# Fitting a minibinder to an actinomycete DUF3263 protein

This site on a DUF3263 domain-containing protein from Actinomycetes posed a problem of mixed chemistry. Glycines and alanines left a stretch of helix with little side-chain relief, while aromatic and charged residues stood around it. A binder had to cover the nonpolar surface without stranding the polar groups away from water.

Target sequence: MGELTDIEKAILDFENRGWWKYAGAKEGAIFVELGMSSTRYYQRLNVLIEKPEALAYQPMLVRRLQRQRAARRQRRSTHRLSTSP

Starting 92-residue minibinder: SEEELRKHERVRREVMENVRELLAKTKNPKERAELKELLRKLERSRNLEEVGKIFIEIIAVLARMFWESKSGELRAAIKRTVRRVIDIIDNA

Predicted structure:
């Protein structure tokens, strides 16, 4: 199993906090603590949660994020099926 | 409830302490005025919901100060303040 970079660990550690309570503050905090835009942050996070190293590092967080993404994909697939001939 | 009042008072006090520490390291008059206004809002807050709204403002102000700062020392102080305030709110 490979190693996560320092920035990859920082992203997972940051996401593992309870940010969802104060989502309005998260974008500013991402910028100050991680030095990146929220857009870049989420792009990196989406790729990161597919890596086995991320699951090993923070299993509860990564599994939760994977479930949330799968749930969104399920709704999109249901929409497409209802419109398919 | 009595527990929510105790939590509000503790969180408000701890957040204000960190903002005051940053204020002490801040020289720019506009930035000082912004931090003082945040302190006034915190002082007058009545519950955790209000503190949460002020927290959003705190992060917005600190992020702008960080972006505009040319001082490594001030940038480091802002970063520490953001981290500490977030920890206080997250553990509330």
């Amino acid at each position: 199993m490979g190693e996560l970079t320092d920035i990859e660990k920082a992203i997972l550690d940051f996401e593992n906090r309870g940010w969802w309570k104060y989502a309005g503050a998260k974008e500013g905090a991402i910028f100050v603590e991680l030095g990146m835009s929220s857009t870049r942050y989420y792009q990196r996070l989406n790729v990161l949660i597919e890596k086995p190293e991320a699951l090993a590092y923070q299993p509860m967080l990564v599994r939760r994020l994977q479930r949330q993404r799968a749930a969104r994909r399920q709704r999109r697939s249901t929409h497409r099926l209802s419109t398919s001939p | 409830s009595e527990e929510e009042l105790r939590k509000h008072e503790r969180v408000r006090r701890e957040v204000m302490e960190n903002v005051r520490e940053l204020l002490a390291k801040t020289k720019n008059p506009k930035e000082r005025a912004e931090l003082k206004e945040l302190l006034r809002k915190l002082e007058r807050s009545r519950n955790l919901e209000e503190v949460g709204k002020i927290f959003i403002e705190i992060i917005a102000v600190l992020a702008r100060m960080f972006w505009e700062s040319k001082s490594g020392e001030l940038r480091a102080a802002i970063k520490r303040t953001v981290r500490r305030v977030i920890d206080i709110i997250d553990n509330a």

The binder met the site with helices 3 and 4. Each round made one or more swaps in the baseline, the best binder so far. All structures were computer models, and binding effects were predicted from them, not measured.

## Helices 3 and 4 across the site

In round 1, Arg83Tyr ranked far lower than the starting design. The arginine, on helix 4, had only grazed the target's Arg17 and Glu33, and the variant could not be placed reliably. An aromatic ring may have suited this charged spot poorly, but the contacts did not establish a cause.

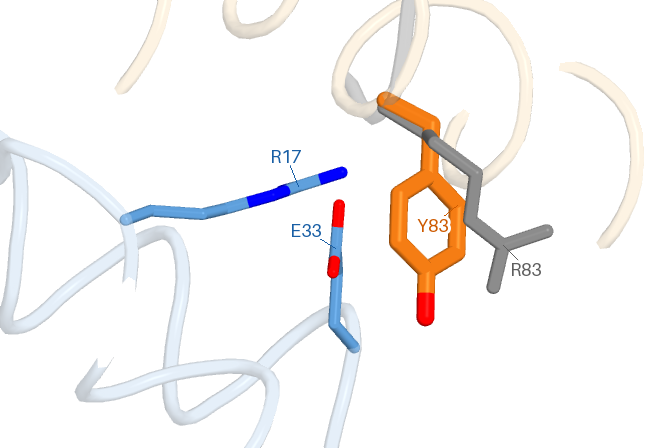
Arg83Tyr is laid onto the earlier design's pose, with the old side chain gray, the new one orange, and target Arg17 and Glu33 blue. Dashes in these pictures mark polar contacts in a single prediction; the text follows the consensus of the predictions, so the two can differ.

Ile86His, also on helix 4, left the ranking about level in round 2. Histidine kept isoleucine's packing against the target's Arg17 and Trp19 and added a hydrogen bond to Arg17. The position evidently tolerated polarity, though the bond brought no net gain.

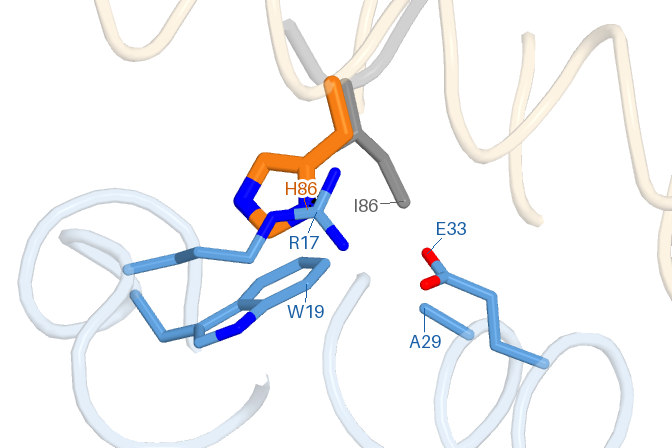
Ile86His is shown with target Arg17, Trp19, Ala29 and Glu33.

Round 3 tried Phe55Tyr on helix 3, which underperformed badly in silico. Phenylalanine had rested against the target's Tyr22 and Ala25. The added hydroxyl may have been costly to bury there, although no dependable model of the complex emerged.

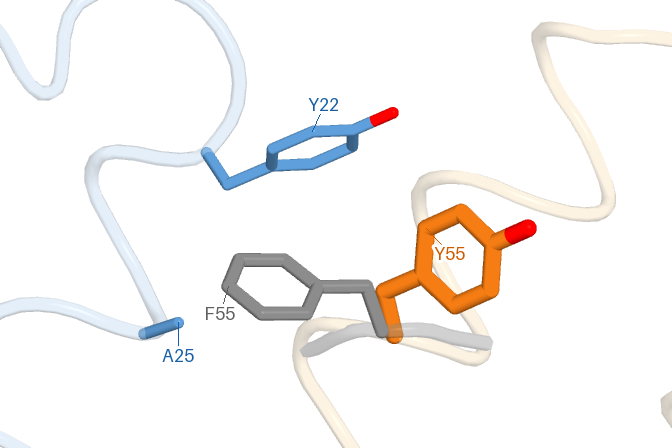
Phe55Tyr is shown beside target Tyr22 and Ala25.

Phe66Trp, Ile86Val and Asp87Gln together ranked lower in round 4. In the baseline, Phe66 lay against target Phe31 and Val32, Ile86 against target Arg17 and Trp19, and Asp87 formed a salt bridge with that arginine. Losing the charge pair was one plausible cost, but the variant's placement was uncertain and no single swap could be blamed.

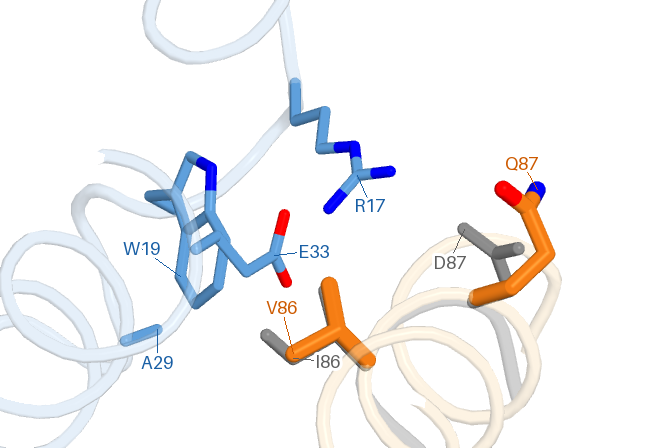
Ile86Val and Asp87Gln appear with target Arg17, Trp19, Ala29 and Glu33.

Round 5 combined Glu17Arg, Trp67Met and Lys79Arg, and roughly tied the baseline. Binder position 17, on helix 1, had no lasting target contact in either form. Methionine took over tryptophan's packing on target Phe31. Where lysine had touched target Val32 and Glu33, arginine packed against Val32 and hydrogen-bonded to its backbone. The starting design remained the baseline.

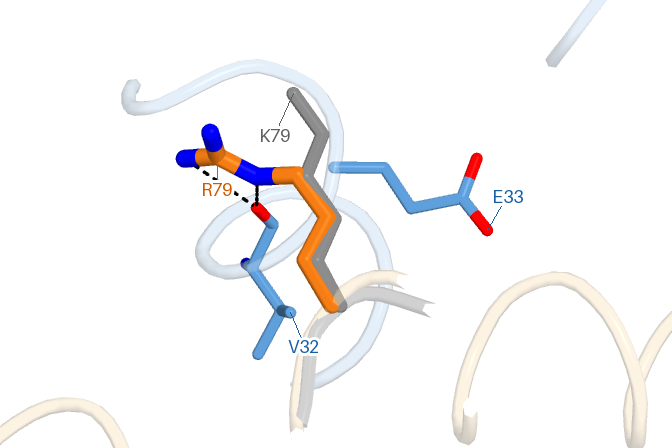
Lys79Arg is shown near target Val32 and Glu33.

## The aromatic edges at target Tyr22 and Phe31

Ile89Met outperformed the baseline in silico in round 6 and was carried forward. Both side chains, near the end of helix 4, packed against target Tyr22, so the contacts did not explain the gain. Unbranched, flexible methionine may have settled against the ring more comfortably. Elsewhere, binder Lys79 lost its packing on target Glu33, as did binder Ile86 on target Arg17.

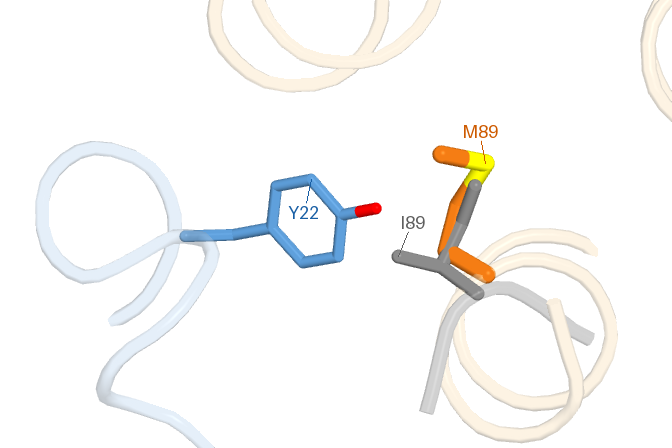
Ile89Met is shown beside target Tyr22.

With His8Phe, Trp67Tyr and Asp90Leu, round 7 ranked higher, and all three swaps entered the baseline. Position 8 on helix 1 made no persistent target contact before or after, and tyrosine at 67 kept the packing on target Phe31. Asp90 had by then only brushed target Gly18, whereas leucine lay across target Arg17, Gly18, Trp19 and Tyr22. That broader nonpolar cover was a plausible source of the gain, though this round could not separate the swaps.

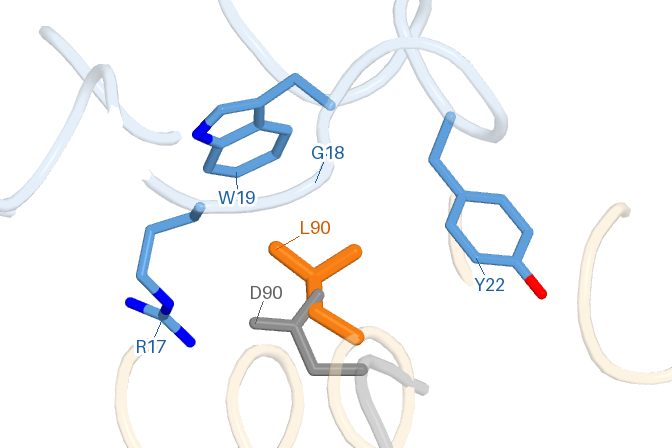
Asp90Leu appears with target Arg17, Gly18, Trp19 and Tyr22.

The reversal Tyr67Trp made little difference to the ranking in round 8, so tyrosine stayed. Either ring rested on target Phe31, suggesting that the previous gain had come from position 90, position 8 or both.

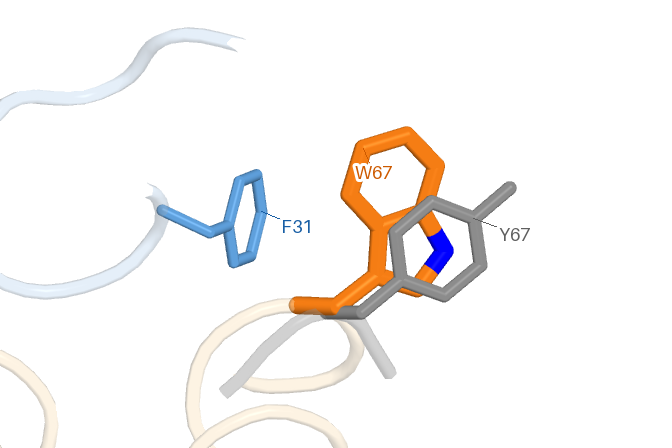
Tyr67Trp is shown next to target Phe31.

Met89Lys, in round 9, was expected to hurt severely. Lysine still packed against target Tyr22 and even hydrogen-bonded to it, but that may not have repaid the cost of partly burying a charge. Binder Ile56 also lost contact with target Gly24, while binder Arg83 gained a salt bridge to target Glu33 and pressed against the target's like-charged Arg17.

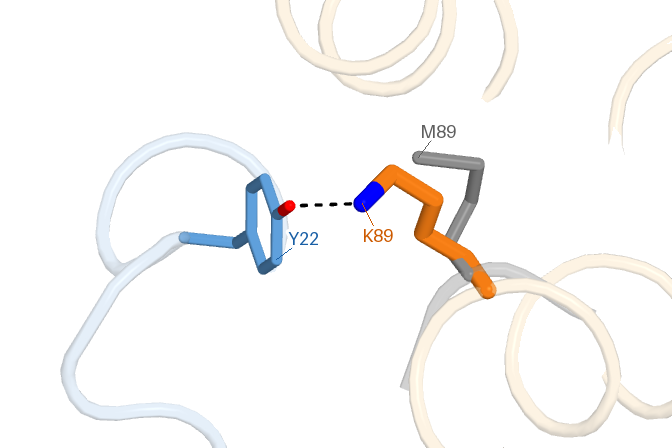
Met89Lys is shown with target Tyr22.

## Along helix 4

Round 10's Ile86Tyr ranked about even with the baseline and was not kept. Tyrosine retained the contacts with target Arg17 and Trp19 and extended to Phe14 and Ala29. Binder Val82 also reached target Ala29, binder Arg83 paired with target Glu33, and binder Ala92 gained a backbone hydrogen bond to target Lys21. A busier interface did not translate into better predicted binding.

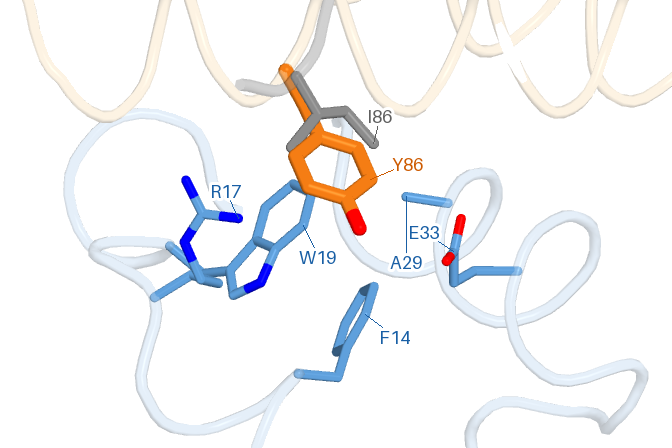
Ile86Tyr appears among target Phe14, Arg17, Trp19, Ala29 and Glu33.

Ala77Thr was expected to be neutral in round 11 and was left out. Neither residue at this helix 4 position held a contact with the target, consistent with the flat result.

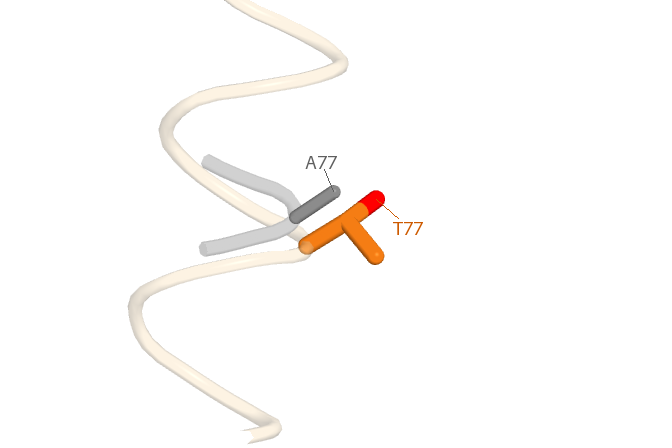
Ala77Thr is shown with no target residue close enough to draw.

In round 12, Arg83Asn performed much like the baseline, which stayed unchanged. Arginine had just skimmed target Glu33, while asparagine hydrogen-bonded to target Arg17, including through backbone. Set beside round 1, this suggested that a small polar residue fitted here more easily than a bulky ring, although the baselines differed.

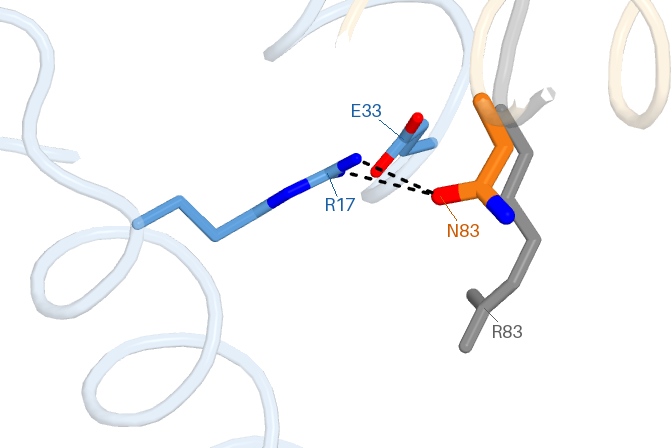
Arg83Asn is shown near target Arg17 and Glu33.

## Around target Tyr22 and Ala25

Phe55Trp, Lys79Ala and Arg83Lys ranked far lower as a group in round 13. The original residues had touched, respectively, target Tyr22 and Ala25, Val32, and very lightly Glu33. No trustworthy pose was obtained for the variant. Crowding by the larger ring or lost packing at 79 could have contributed, but neither was isolated.

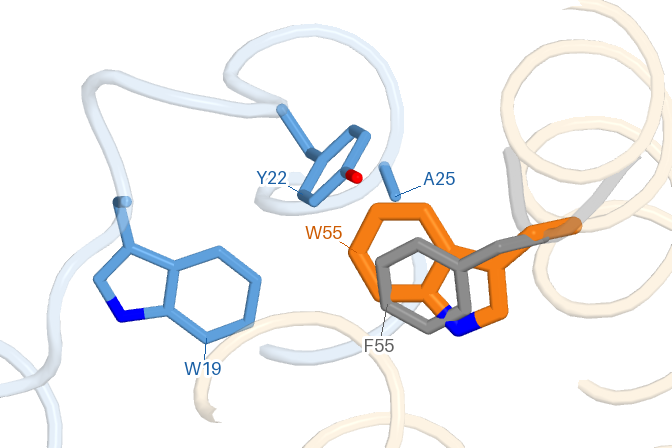
Phe55Trp appears with target Trp19, Tyr22 and Ala25.

Round 14 repeated Phe55Tyr on the current baseline, and it underperformed in silico, less sharply than in round 3. Tyrosine kept the packing against target Tyr22 and Ala25, and binder Leu90 gained a backbone hydrogen bond to target Lys21. The new hydroxyl showed no hydrogen bond to the target, which fitted the idea that this spot preferred a plain nonpolar ring.

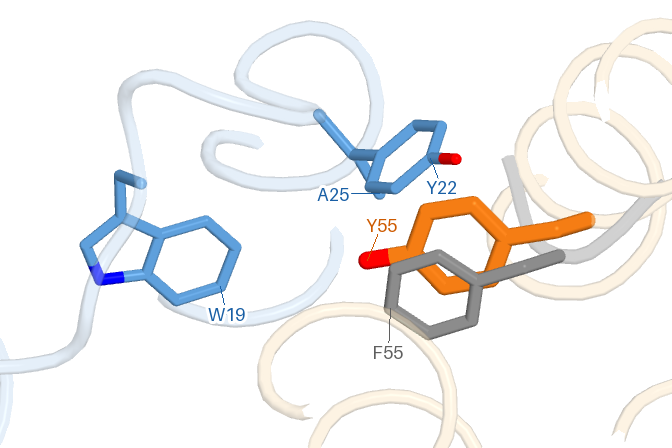
Phe55Tyr is shown with target Trp19, Tyr22 and Ala25.

## The packing face of helix 4

Leu90Tyr ranked lower in round 15. The ring kept leucine's contacts with target Arg17, Trp19 and Tyr22 but missed Gly18, and the salt bridge from binder Asp87 to target Arg17 disappeared. The larger, stiffer side chain may have disturbed that neighboring pair.

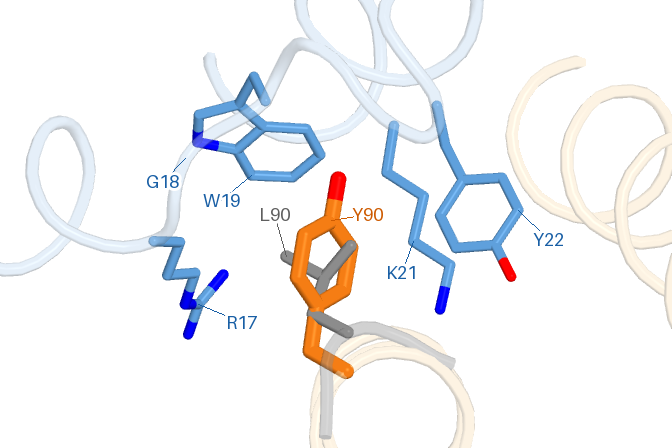
Leu90Tyr appears with target Arg17, Gly18, Trp19, Lys21 and Tyr22.

In round 16, Val82Phe was expected to hurt greatly. Valine had packed against target Val32, and phenylalanine reached Gly28 and Ala29 as well, while binder Ile56 picked up target Tyr22. A large ring so close to the target helix may have forced a poorer fit despite the added contacts.

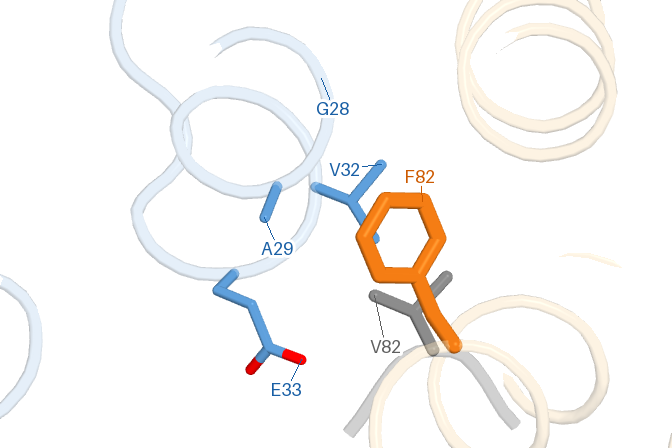
Val82Phe is shown against target Gly28, Ala29, Val32 and Glu33.

Leu90Gly underperformed in silico in round 17. Glycine held none of leucine's contacts with target Arg17, Gly18, Trp19 and Tyr22. This supported a role for the leucine side chain, although glycine could also have loosened the end of the helix.

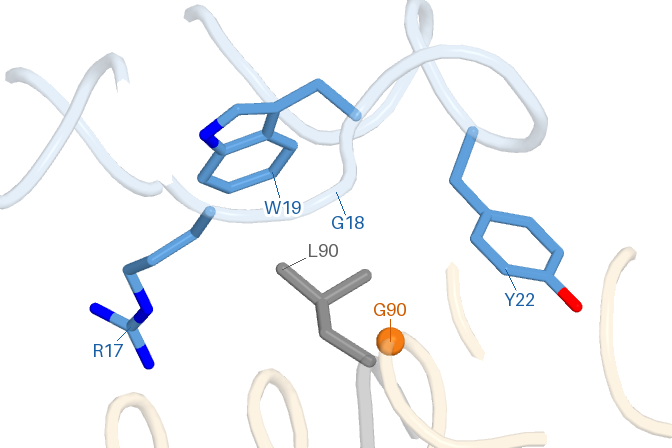
Leu90Gly appears with target Arg17, Gly18, Trp19 and Tyr22.

Round 18 introduced Ile86Ser, which ranked higher and became the baseline. Isoleucine had touched target Arg17 and Trp19, while serine touched only Trp19. Binder Val82 gained packing on target Ala29 and Glu33, and binder Lys79 also reached Glu33, though binder Leu90 lost target Tyr22. The smaller residue may have let helix 4 settle differently, which would fit the lack of gain from bulkier histidine and tyrosine.

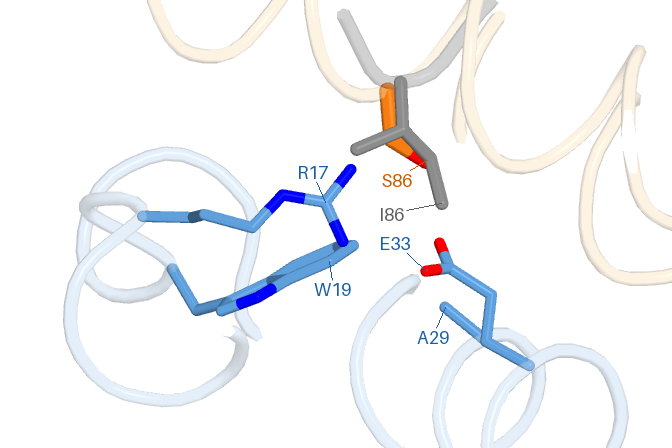
Ile86Ser is shown with target Arg17, Trp19, Ala29 and Glu33.

## The whole interface

The best design came from round 18 and carried His8Phe, Trp67Tyr, Ile86Ser, Ile89Met and Asp90Leu. It ranked far higher than the start, and its interface was predicted with confidence.

Final sequence: SEEELRKFERVRREVMENVRELLAKTKNPKERAELKELLRKLERSRNLEEVGKIFIEIIAVLARMFYESKSGELRAAIKRTVRRVSDIMLNA

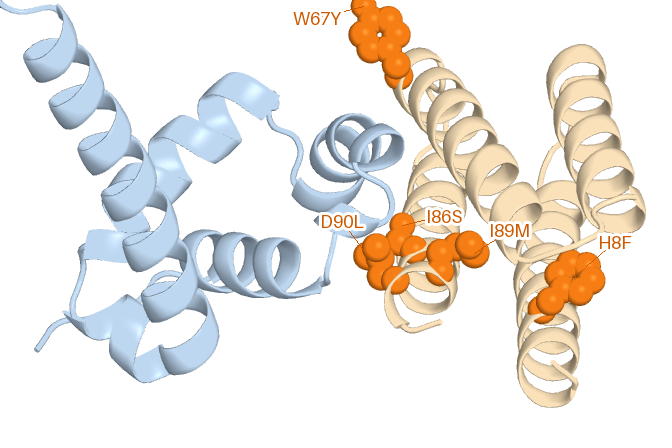
The final complex is shown with the target pale blue, the binder pale orange, and side chains that differ from the start as orange spheres.

On binder helix 3, the predictions favored phenylalanine at 55 against target Tyr22 and Ala25. Binder Ile56, Ile59 and Ala63 covered the target's glycine and alanine patch, and Phe66 covered target Phe31 and Val32, though none was varied alone. Position 67 accepted tyrosine or tryptophan.

On helix 4, they favored compact valine at 82, small serine at 86, flexible, uncharged methionine at 89 against target Tyr22, and leucine at 90 against target Arg17 and Trp19. Binder Asp87 kept its salt bridge to Arg17, though its value was never isolated. The predictions argued against a hydroxyl on the ring at 55, the aromatic swaps tried at 82, 83 and 90, lysine at 89 and glycine at 90. Overall, they favored well-sized, mostly nonpolar packing over simply adding contacts or hydrogen bonds.